The target is a PaaI family thioesterase from Litorivivens sp., and the binder is a nanobody.

Target sequence: MQPENLTALNHYIATLRQTLELSANLNADTETLNAAAQQLQQLNQQLQPHTEQKPLPQFNINYGDRLSSILPYSPISGALNPIAPPLDVMRGEEDSTRLTATLTLGRIYEGPPELVHGSVVAAIYDQIMAFSAVDQKVAGFTANLSVDYLAGTPLFAPLTFTSWVDSVNGKKVIVKAECHSSGTLLTRCTGLFIAFQPES

Starting nanobody, numbered sequentially along the chain: EVQLVESGGGLVQPGGSLRLSCAASGFDIILYFMAWFRQAPGKEREFVAESLLFGRVNYGASVVGRFTMSRDDSKNTVYLQMNSLRAEDTAVYYCAAHFLFRAGGEYDYWGQGTLVTVSS

The two are predicted to dock like this:
């Protein structure tokens, strides 16, 4: 089932994301900043009456893309979360059980100067490794993530995350992943996931 | 109410082609693995094809190279193009759906099936 207003919703979220990206790179005078803040306050006032106590349903709603619809509020992949970066996920070329996610991260994700914050790297791993578990029909909750930070993760450079299910023993699912940029290994991750019970 | 409704079955000669459709209602297939199975008289249900998360399709060994599965998320429908049909392809063909957030290999929903008969 798709929302009746899907096109407008997608446009609104995309526009807000652009505003966030601009804001992280602003070098504007006081007058410009005050005017922008006033416009945002007016927008907030317009939106407030349309907010609900119950959020939009998280399941069985098609927001136009499978991954962004699975966890629609995910800060990494969610269709409804403007802080989610553009994320492109593909299966490996040789019929691999590996997933490859590519993205470029701007300043709203900065930790150390010019580098992606380590917690953002971990959040990307959590989401992408969960997708690997879904893809292999062993979807579950994250119980542990162990990230090795071998080199800094650069802002404004293409990043490639590769994730795969390493082993399954009962409900315990071990997922592994790596992040490269320009062929250089930057980080790696091992995750323990506990498989969901079937919905009944 | 959830339903999967197969159509397009019929009688076809060996070497011929058929295209099956499975229309889903009551849920959105974008959140599901969609699959085709078949069952010939007196035999166990056999896996035919499954549309995976990223547009890739897994095929059963007996049909690879001859059958092509596709999906149209905007029409909430999956298809099975069957070419180079053989007598052993005679079966009732079933559409099935498996919710992405459910672990395991069992399918949540099944269609009623559509009969394909391949004979001279």
């Amino acid at each position: 089932m798709q929302p009746e207003n899907l096109t407008a919703l997608n446009h609104y979220i995309a526009t807000l994301r652009q505003t966030l990206e601009l804001s992280a790179n602003l070098n504007a005078d006081t007058e410009t900043l005050n005017a922008a803040a006033q416009q945002l306050q007016q927008l907030n006032q317009q939106l407030q009456p349309h907010t609900e106590q119950k959020p939009l349903p998280q399941f069985n709603i098609n927001y136009g893309d499978r991954l962004s619809s699975i966890l629609p509020y995910s800060p990494i992949s969610g269709a409804l979360n403007p802080i989610a970066p553009p994320l492109d996920v593909m299966r490996g070329e040789e019929d691999s059980t590996r997933l490859t996610a590519t993205l470029t991260l701007g300043r709203i994700y900065e930790g150390p100067p010019e580098l992606v914050h380590g917690s953002v790297v971990a959040a990307i791993y959590d989401q992408i490794m969960a997708f690997s578990a879904v893809d292999q029909k062993v979807a579950g909750f994250t119980a542990n993530l162990s990230v090795d930070y071998l080199a800094g993760t650069p802002l404004f450079a293409p990043l490639t995350f590769t994730s795969w299910v390493d082993s399954v023993n009962g409900k315990k699912v071990i997922v592994k992943a790596e992040c490269h940029s320009s062929g250089t290994l930057l980080t790696r991750c091992t995750g323990l996931f506990i498989a969901f019970q079937p919905e009944s | 109410e959830v339903q999967l409704v197969e159509s397009g079955g019929g009688l076809v000669q060996p070497g011929g082609s058929l295209r099956l459709s499975c229309a889903a209602s009551g849920f959105d297939i974008i959140l599901y693995f969609m699959a085709w199975f078949r069952q010939a008289p007196g035999k166990e249900r056999e896996f035919v094809a499954e549309s995976l998360l990223f547009g890739r399709v897994n095929y059963g060994a007996s049909v690879v190279g001859r059958f092509t599965m596709s999906r149209d998320d905007s029409k909430n429908t999956v298809y099975l193009q069957m070419n180079s049909l053989r007598a052993e392809d005679t079966a009732v063909y079933y559409c099935a759906a498996h919710f992405l957030f459910r672990a395991g290999g069992e399918y949540d929903y099944w269609g009623q099936g559509t009969l394909v008969t391949v004979s001279s």

Every structure here, and every gain, loss or neutral result, is a computed estimate and not a laboratory measurement.

### Mutant 1: position 32

Y32 sits in CDR1, where its backbone hydrogen-bonds to the target's R66. What happens with a single edit, Y to D at position 32?

The mutant is predicted to destabilize the complex severely, so the starting design stays the best design so far. The model cannot place D32 reliably, leaving no new contacts to read. Swapping a large aromatic side chain for a small charged one may disturb this part of the loop.

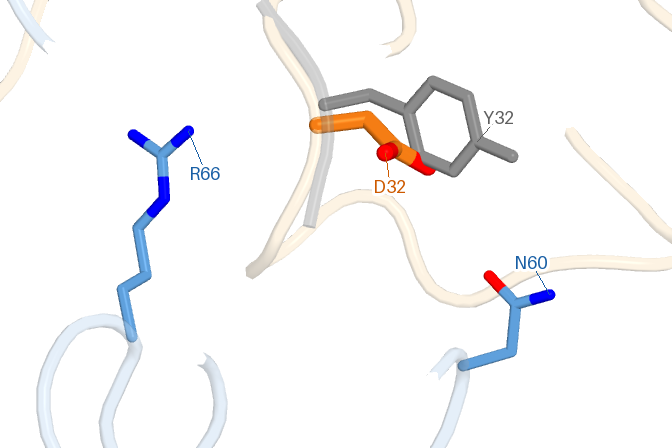
Y to D at position 32, near the target's N60 and R66, with the old side chain gray, the new one orange and the target's residues blue. Here and below, any dashes link polar atoms that lie close in one sampled model; the text goes by what most predictions agree on, which may be fewer bonds.

### Mutant 2: positions 30, 53 and 107

I30 in CDR1 packs against the target's N62, D65 and R66, and its backbone hydrogen-bonds to R66. L53 in CDR2 rests on D135, and Y107 in CDR3 hydrogen-bonds to K137. Can the design take I to T at position 30, L to R at position 53 and Y to L at position 107 together?

The modelled interaction gets much weaker, and none of the edits is kept. No dependable placement emerges, and the three cannot be separated. One plausible factor is the loss of greasy surface at 30 and 53.

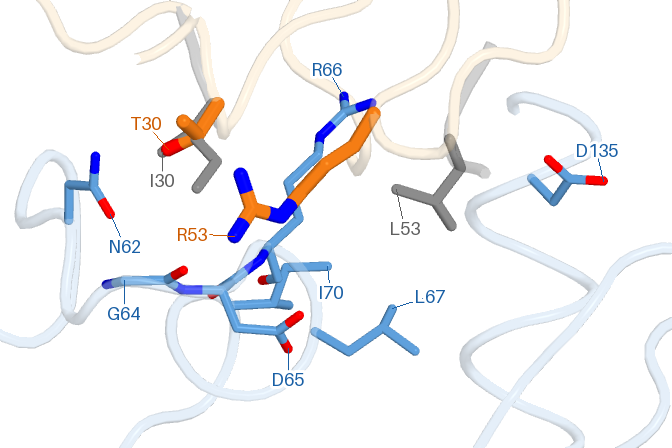
I to T at position 30 and L to R at position 53, near target residues including N62, D65, R66 and D135.

### Mutant 3: positions 28, 31 and 54

D28 in CDR1 uses its side chain to hydrogen-bond to the backbone of the target's M1 and to N62. Nearby, L31 packs on F59, N60 and I70. In CDR2, F54 fills a patch made by L67, V89, R91 and L99. How does the interface respond to D to L at position 28, L to D at position 31 and F to K at position 54?

This combination is computed to be strongly unfavorable and is dropped. Again the model settles on no trustworthy arrangement. K54 would bring a positive charge close to the target's R91, which may contribute.

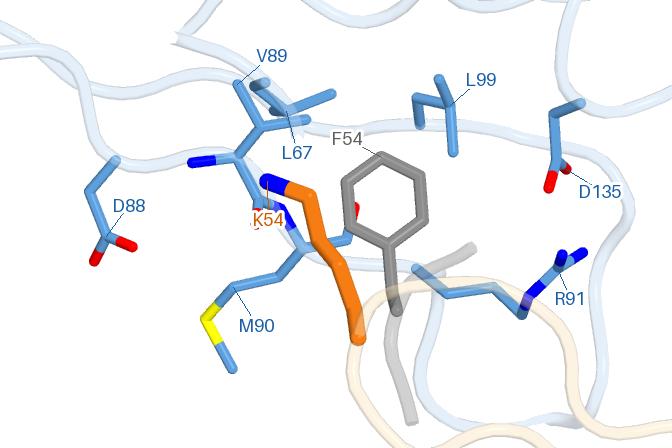
F to K at position 54, near the target's L67, V89, R91 and L99.

### Mutant 4: position 28

Now D28 changes alone, from D to F. Is an aromatic ring worth the hydrogen bonds to M1 and N62?

The edit is predicted to strengthen binding, so F28 is carried forward in the new best design so far. F28 packs on the target's F59 and N60. Elsewhere, L31 leaves N60, F101 leaves F59, and the backbone of L52 loses a hydrogen bond to R66. The larger aromatic surface probably suits this patch better than a small charged group.

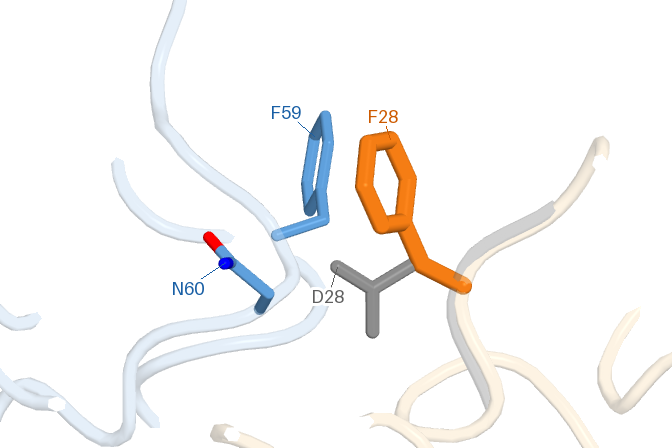
D to F at position 28, beside the target's F59 and N60.

### Mutant 5: positions 31, 50 and 54

L31 now packs on the target's F59 and I70, E50 in CDR2 forms a salt bridge with K137, and F54 holds its patch. What follows from L to I at position 31, E to Y at position 50 and F to Y at position 54?

The trio is predicted to destabilize the complex by a wide margin, and it is set aside. The new side chains have no reliable positions. Removing the negative charge opposite K137 is a likely cost, though the edits came together.

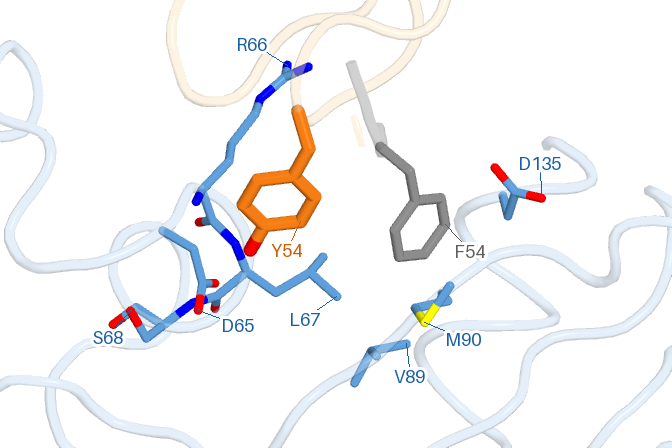
F to Y at position 54, near target residues including L67, V89, M90 and D135.

### Mutant 6: position 103

A103 in CDR3 packs on the target's V138, and its backbone shares a hydrogen bond with the backbone of F196. Does going from A to G at position 103, a loss of one methyl group, matter?

The modelled interaction gets weaker, and A103 stays. G103 makes only faint contact with K137, A139 and F196. I30, F33 and L52 pick up contacts elsewhere, while F28 leaves F59. Glycine simply has no side chain to pack on V138.

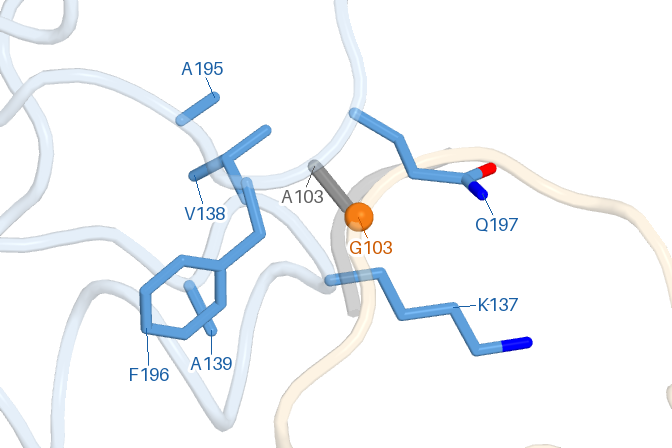
A to G at position 103, near the target's V138, A195 and F196.

### Mutant 7: positions 30, 52 and 107

I30 packs on the target's F59 and R66 and keeps its backbone hydrogen bond to R66. L52 only brushes R66 and R91, and Y107 only grazes K137. What do I to V at position 30, L to S at position 52 and Y to L at position 107 do?

Binding is predicted to be essentially unchanged, so the best design so far stands. V30 keeps its hold on R66 but leaves F59, S52 gains a backbone hydrogen bond to R66, and L107 touches nothing steadily. L53 and F54 gain contacts while H98 loses K137. Valine is still greasy, which may be why position 30 copes.

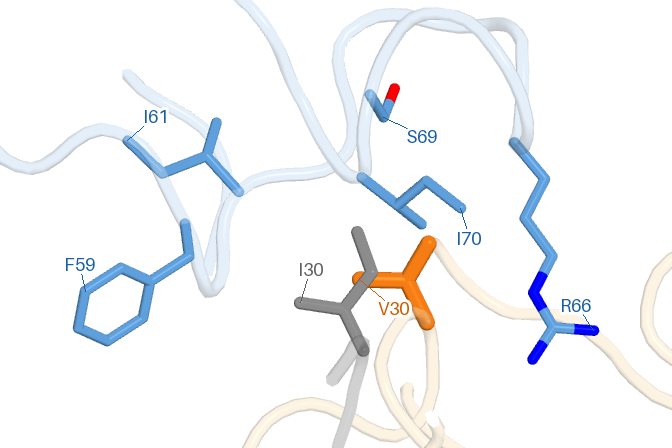
I to V at position 30, near target residues including F59, R66 and I70.

### Mutant 8: position 31

L31 packs on the target's F59 and I70. Can a polar side chain replace it, with L to Q at position 31 alone?

The edit is computed to be neutral, and L31 remains for now. Q31 still packs on I70, and its side chain hydrogen-bonds to the backbone of F59. A polar contact seems to make up for lost greasy packing.

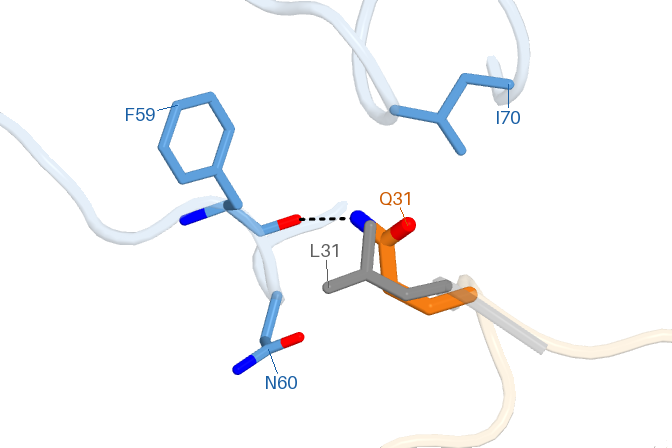
L to Q at position 31, near the target's F59, N60 and I70.

### Mutant 9: positions 31, 55 and 106

The same L to Q at position 31 returns, joined by G to N at position 55 in CDR2 and E to D at position 106 in CDR3. Neither G55 nor E106 steadily touches the target. Can such additions matter?

Together the edits are predicted to stabilize the complex, and all three are carried forward. Q31 now hydrogen-bonds to the backbone of I70 and packs on it; N55 and D106 still touch nothing. I30 gains N60 and F54 gains M90, while F28, L53 and H98 each lose a contact. As Q31 alone was neutral, the additions or the combination probably matter, but the contacts don't show how.

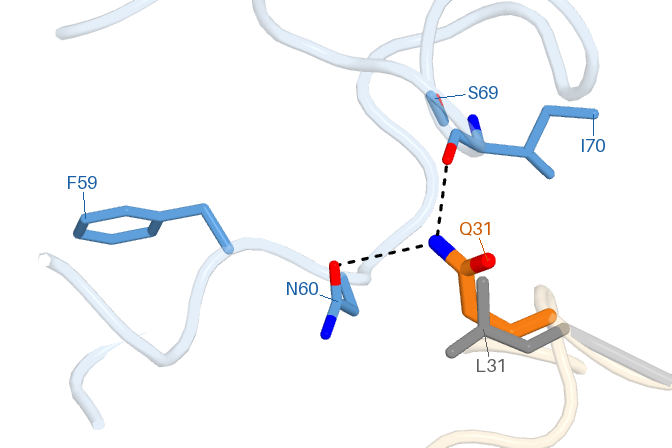
L to Q at position 31, near the target's F59, N60, S69 and I70.

### Mutant 10: positions 32, 53 and 100

Y32 offers its backbone to the target's R66, L53 packs on R66 and D135, and L100 in CDR3 packs on I70 and V134. Are Y to F at position 32, L to K at position 53 and L to I at position 100 mild enough to pass?

They are predicted to weaken binding drastically, and the best design so far is unchanged. No new contacts can be read with confidence. K53 would put a positive charge near R66, a possible but unisolated cause.

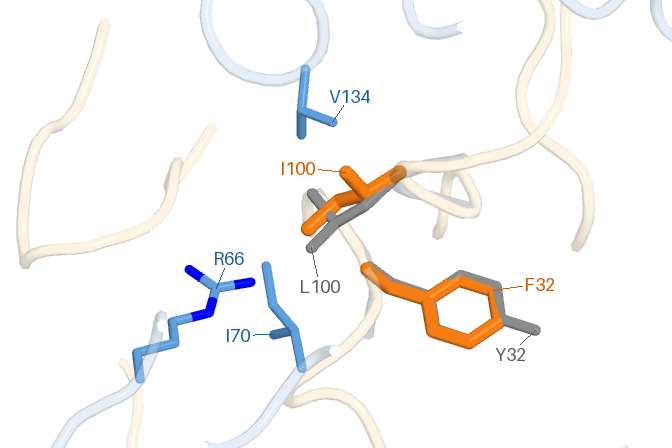
Y to F at position 32 and L to I at position 100, near the target's R66, I70 and V134.

### Mutant 11: positions 58, 99 and 105

N58 in CDR2 and F99 and G105 in CDR3 have no steady contact with the target. What could N to K at position 58, F to N at position 99 and G to S at position 105 change?

The modelled interaction gets stronger, and all three edits are carried forward. Yet none of the new residues touches the target, and F101 even loses its packing on F196. The contacts leave the gain unexplained; replacing an exposed greasy ring at 99 with a polar group may help.

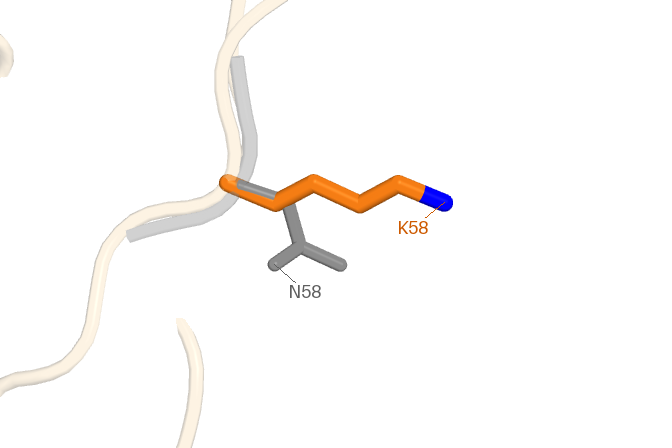
N to K at position 58, with no target residue close enough to be drawn.

### Mutant 12: positions 30, 54 and 102

I30 packs on the target's N62 and R66, F54 covers L67, V89, M90, R91 and L99, and R102 in CDR3 packs on P198. How much does size count if I becomes A at position 30, F becomes I at position 54 and R becomes S at position 102?

The mutant is computed to be highly unfavorable, and nothing is kept. A30 retains only the backbone hydrogen bond to R66, I54 loses R91, and S102 barely meets K137. R56 also loses its salt bridge with D135. Three smaller side chains probably cover the target less well.

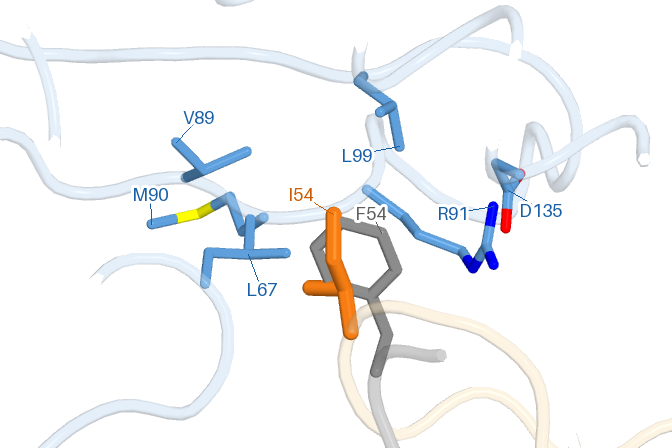
F to I at position 54, near the target's L67, V89, M90, R91 and L99.

### Mutant 13: positions 30, 32 and 56

R56 in CDR2 packs on the target's R91 despite the matching charge, and pairs with D135. I30 and Y32 both hydrogen-bond to R66 through their backbones. What becomes of I to V at position 30, Y to L at position 32 and R to Q at position 56?

The complex is predicted to be strongly destabilized, so the edits are discarded. V30 and L32 keep their backbone hydrogen bonds, but Q56 barely reaches R91. Uncharged glutamine cannot replace the salt bridge to D135, a likely part of the loss.

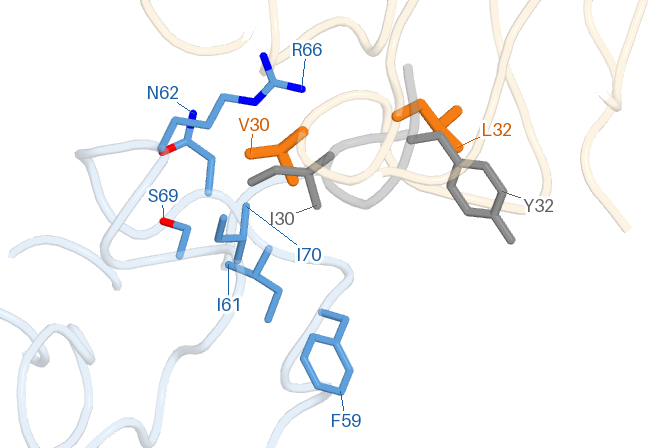
I to V at position 30 and Y to L at position 32, near target residues including N62, R66 and I70.

### Mutant 14: positions 28, 100 and 103

F28 packs on the target's N60, L100 on I70 and V134, and A103 on V138 and A195. Is bigger better, with F to W at position 28, L to W at position 100 and A to N at position 103?

Binding is predicted to weaken greatly, and the best design so far holds. W28 adds M1 and N62, W100 keeps its partners, and N103 hydrogen-bonds through its side chain to the backbones of A139 and F196. But the whole pose shifts, and Y32 loses its backbone hydrogen bond to R66. The added bulk may force that shift.

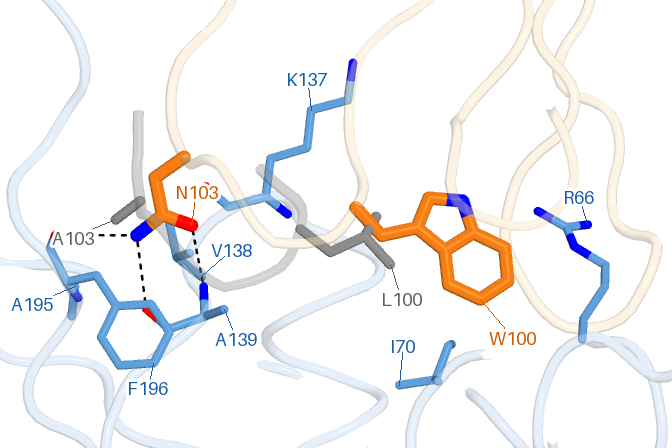
L to W at position 100 and A to N at position 103, near target residues including I70, V134's neighbor K137, V138 and F196.

### Mutant 15: positions 28, 54 and 101

F101 in CDR3 packs on the target's I70, L71 and V134. With F to W at position 28, F to V at position 54 and F to L at position 101, what survives?

The modelled interaction gets far weaker, and the edits go no further. W28 packs on M1 and N60, V54 gives up L67 and L99, and L101 only skims A139 and F196. Losing aromatic bulk at 54 and 101 is a reasonable suspect.

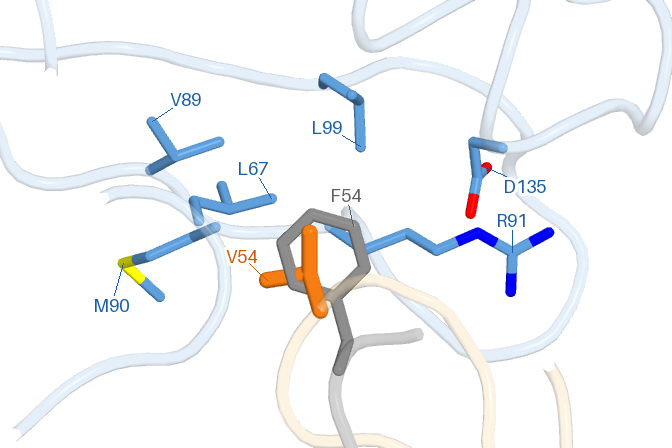
F to V at position 54, near the target's L67, V89, M90, R91 and L99.

### Mutant 16: position 103

If glycine is too small at position 103, does A to V there, alone, do better?

It is predicted to destabilize the complex badly, and A103 stays. V103 packs on the target's A195 and F196 but loses V138 and the backbone hydrogen bond with F196. F28 gains M1. The extra bulk probably does not fit here.

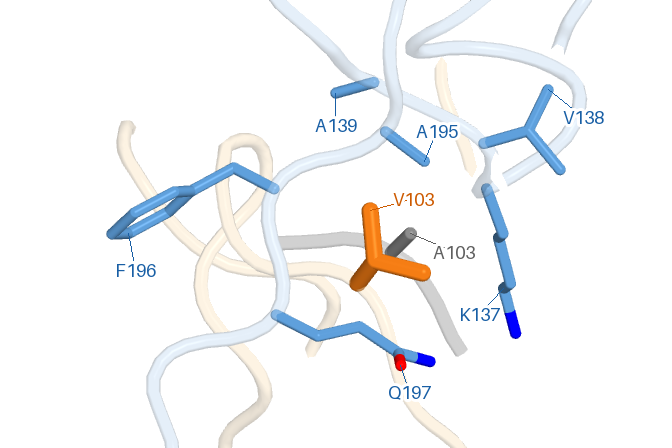
A to V at position 103, near the target's V138, A195 and F196.

### Mutant 17: positions 30, 33 and 102

F33 in CDR1 packs on the target's K137, while I30 and R102 keep the contacts already described. Will the site accept I to D at position 30, F to N at position 33 and R to Y at position 102?

The set is computed to be severely unfavorable, and it is not kept. The model offers no believable placement. Trading greasy side chains for polar ones at 30 and 33 may be to blame, though nothing isolates it.

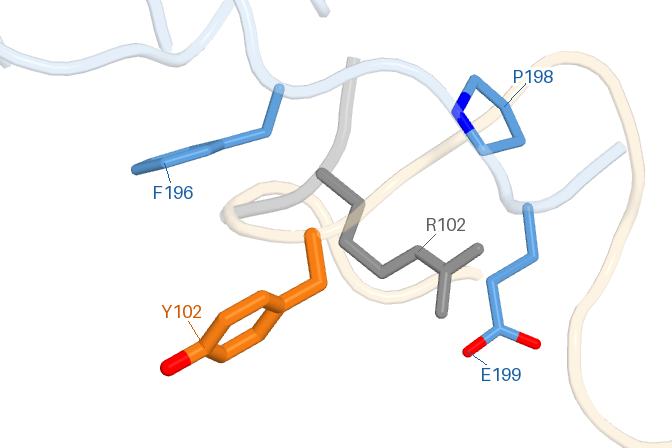
R to Y at position 102, near the target's F196, P198 and E199.

### Mutant 18: positions 29, 50 and 106

I29 in CDR1 barely meets the target's R66, E50 holds its salt bridge with K137, and D106 touches nothing. What follows from I to P at position 29, E to M at position 50 and D to N at position 106?

The mutant is predicted to weaken binding sharply, and the best design so far is retained. M50 still packs on K137, but without a charge it cannot form the salt bridge, a probable share of the loss.

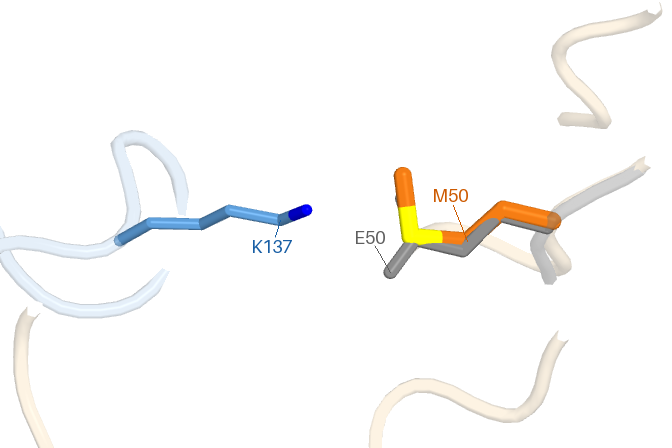
E to M at position 50, beside the target's K137.

### What this target wants

The overall best is the design from mutant 11, predicted to bind far more strongly than the start. It carries F28, Q31, N55, K58, N99, S105 and D106.

Final nanobody: EVQLVESGGGLVQPGGSLRLSCAASGFFIIQYFMAWFRQAPGKEREFVAESLLFNRVKYGASVVGRFTMSRDDSKNTVYLQMNSLRAEDTAVYYCAAHNLFRAGSDYDYWGQGTLVTVSS

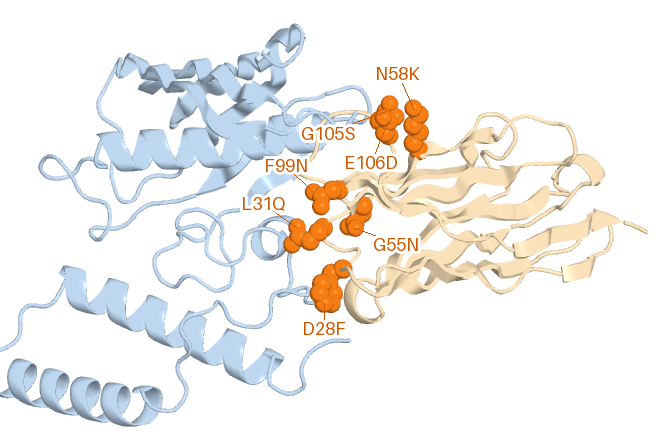
The whole final complex, target pale blue and binder pale orange, with the side chains that differ from the start as orange spheres.

The clearest lesson is at position 103, where the predictions favor alanine: glycine and valine each lose when tried alone. Position 28 favors phenylalanine over aspartate, while tryptophan appears only in losing groups. Position 31 accepts leucine or glutamine about equally.

Other lessons rest on edits made together, so they are tentative. The predictions favor an aromatic F54 over the target's L67, V89, M90, R91 and L99, and greasy side chains at 30, 53, 100 and 101. They also favor a negative charge at 50 to meet K137 and a positive one at 56 to meet D135. Position 32 does poorly with aspartate even alone, and its backbone, like that of 30, should stay free to reach R66.

What to avoid, on these predictions, is added positive charge at 53 or 54, lost charge at 50 or 56, and any change of size at 103. Polar edits away from the contact surface can accompany gains, but the contacts do not say why.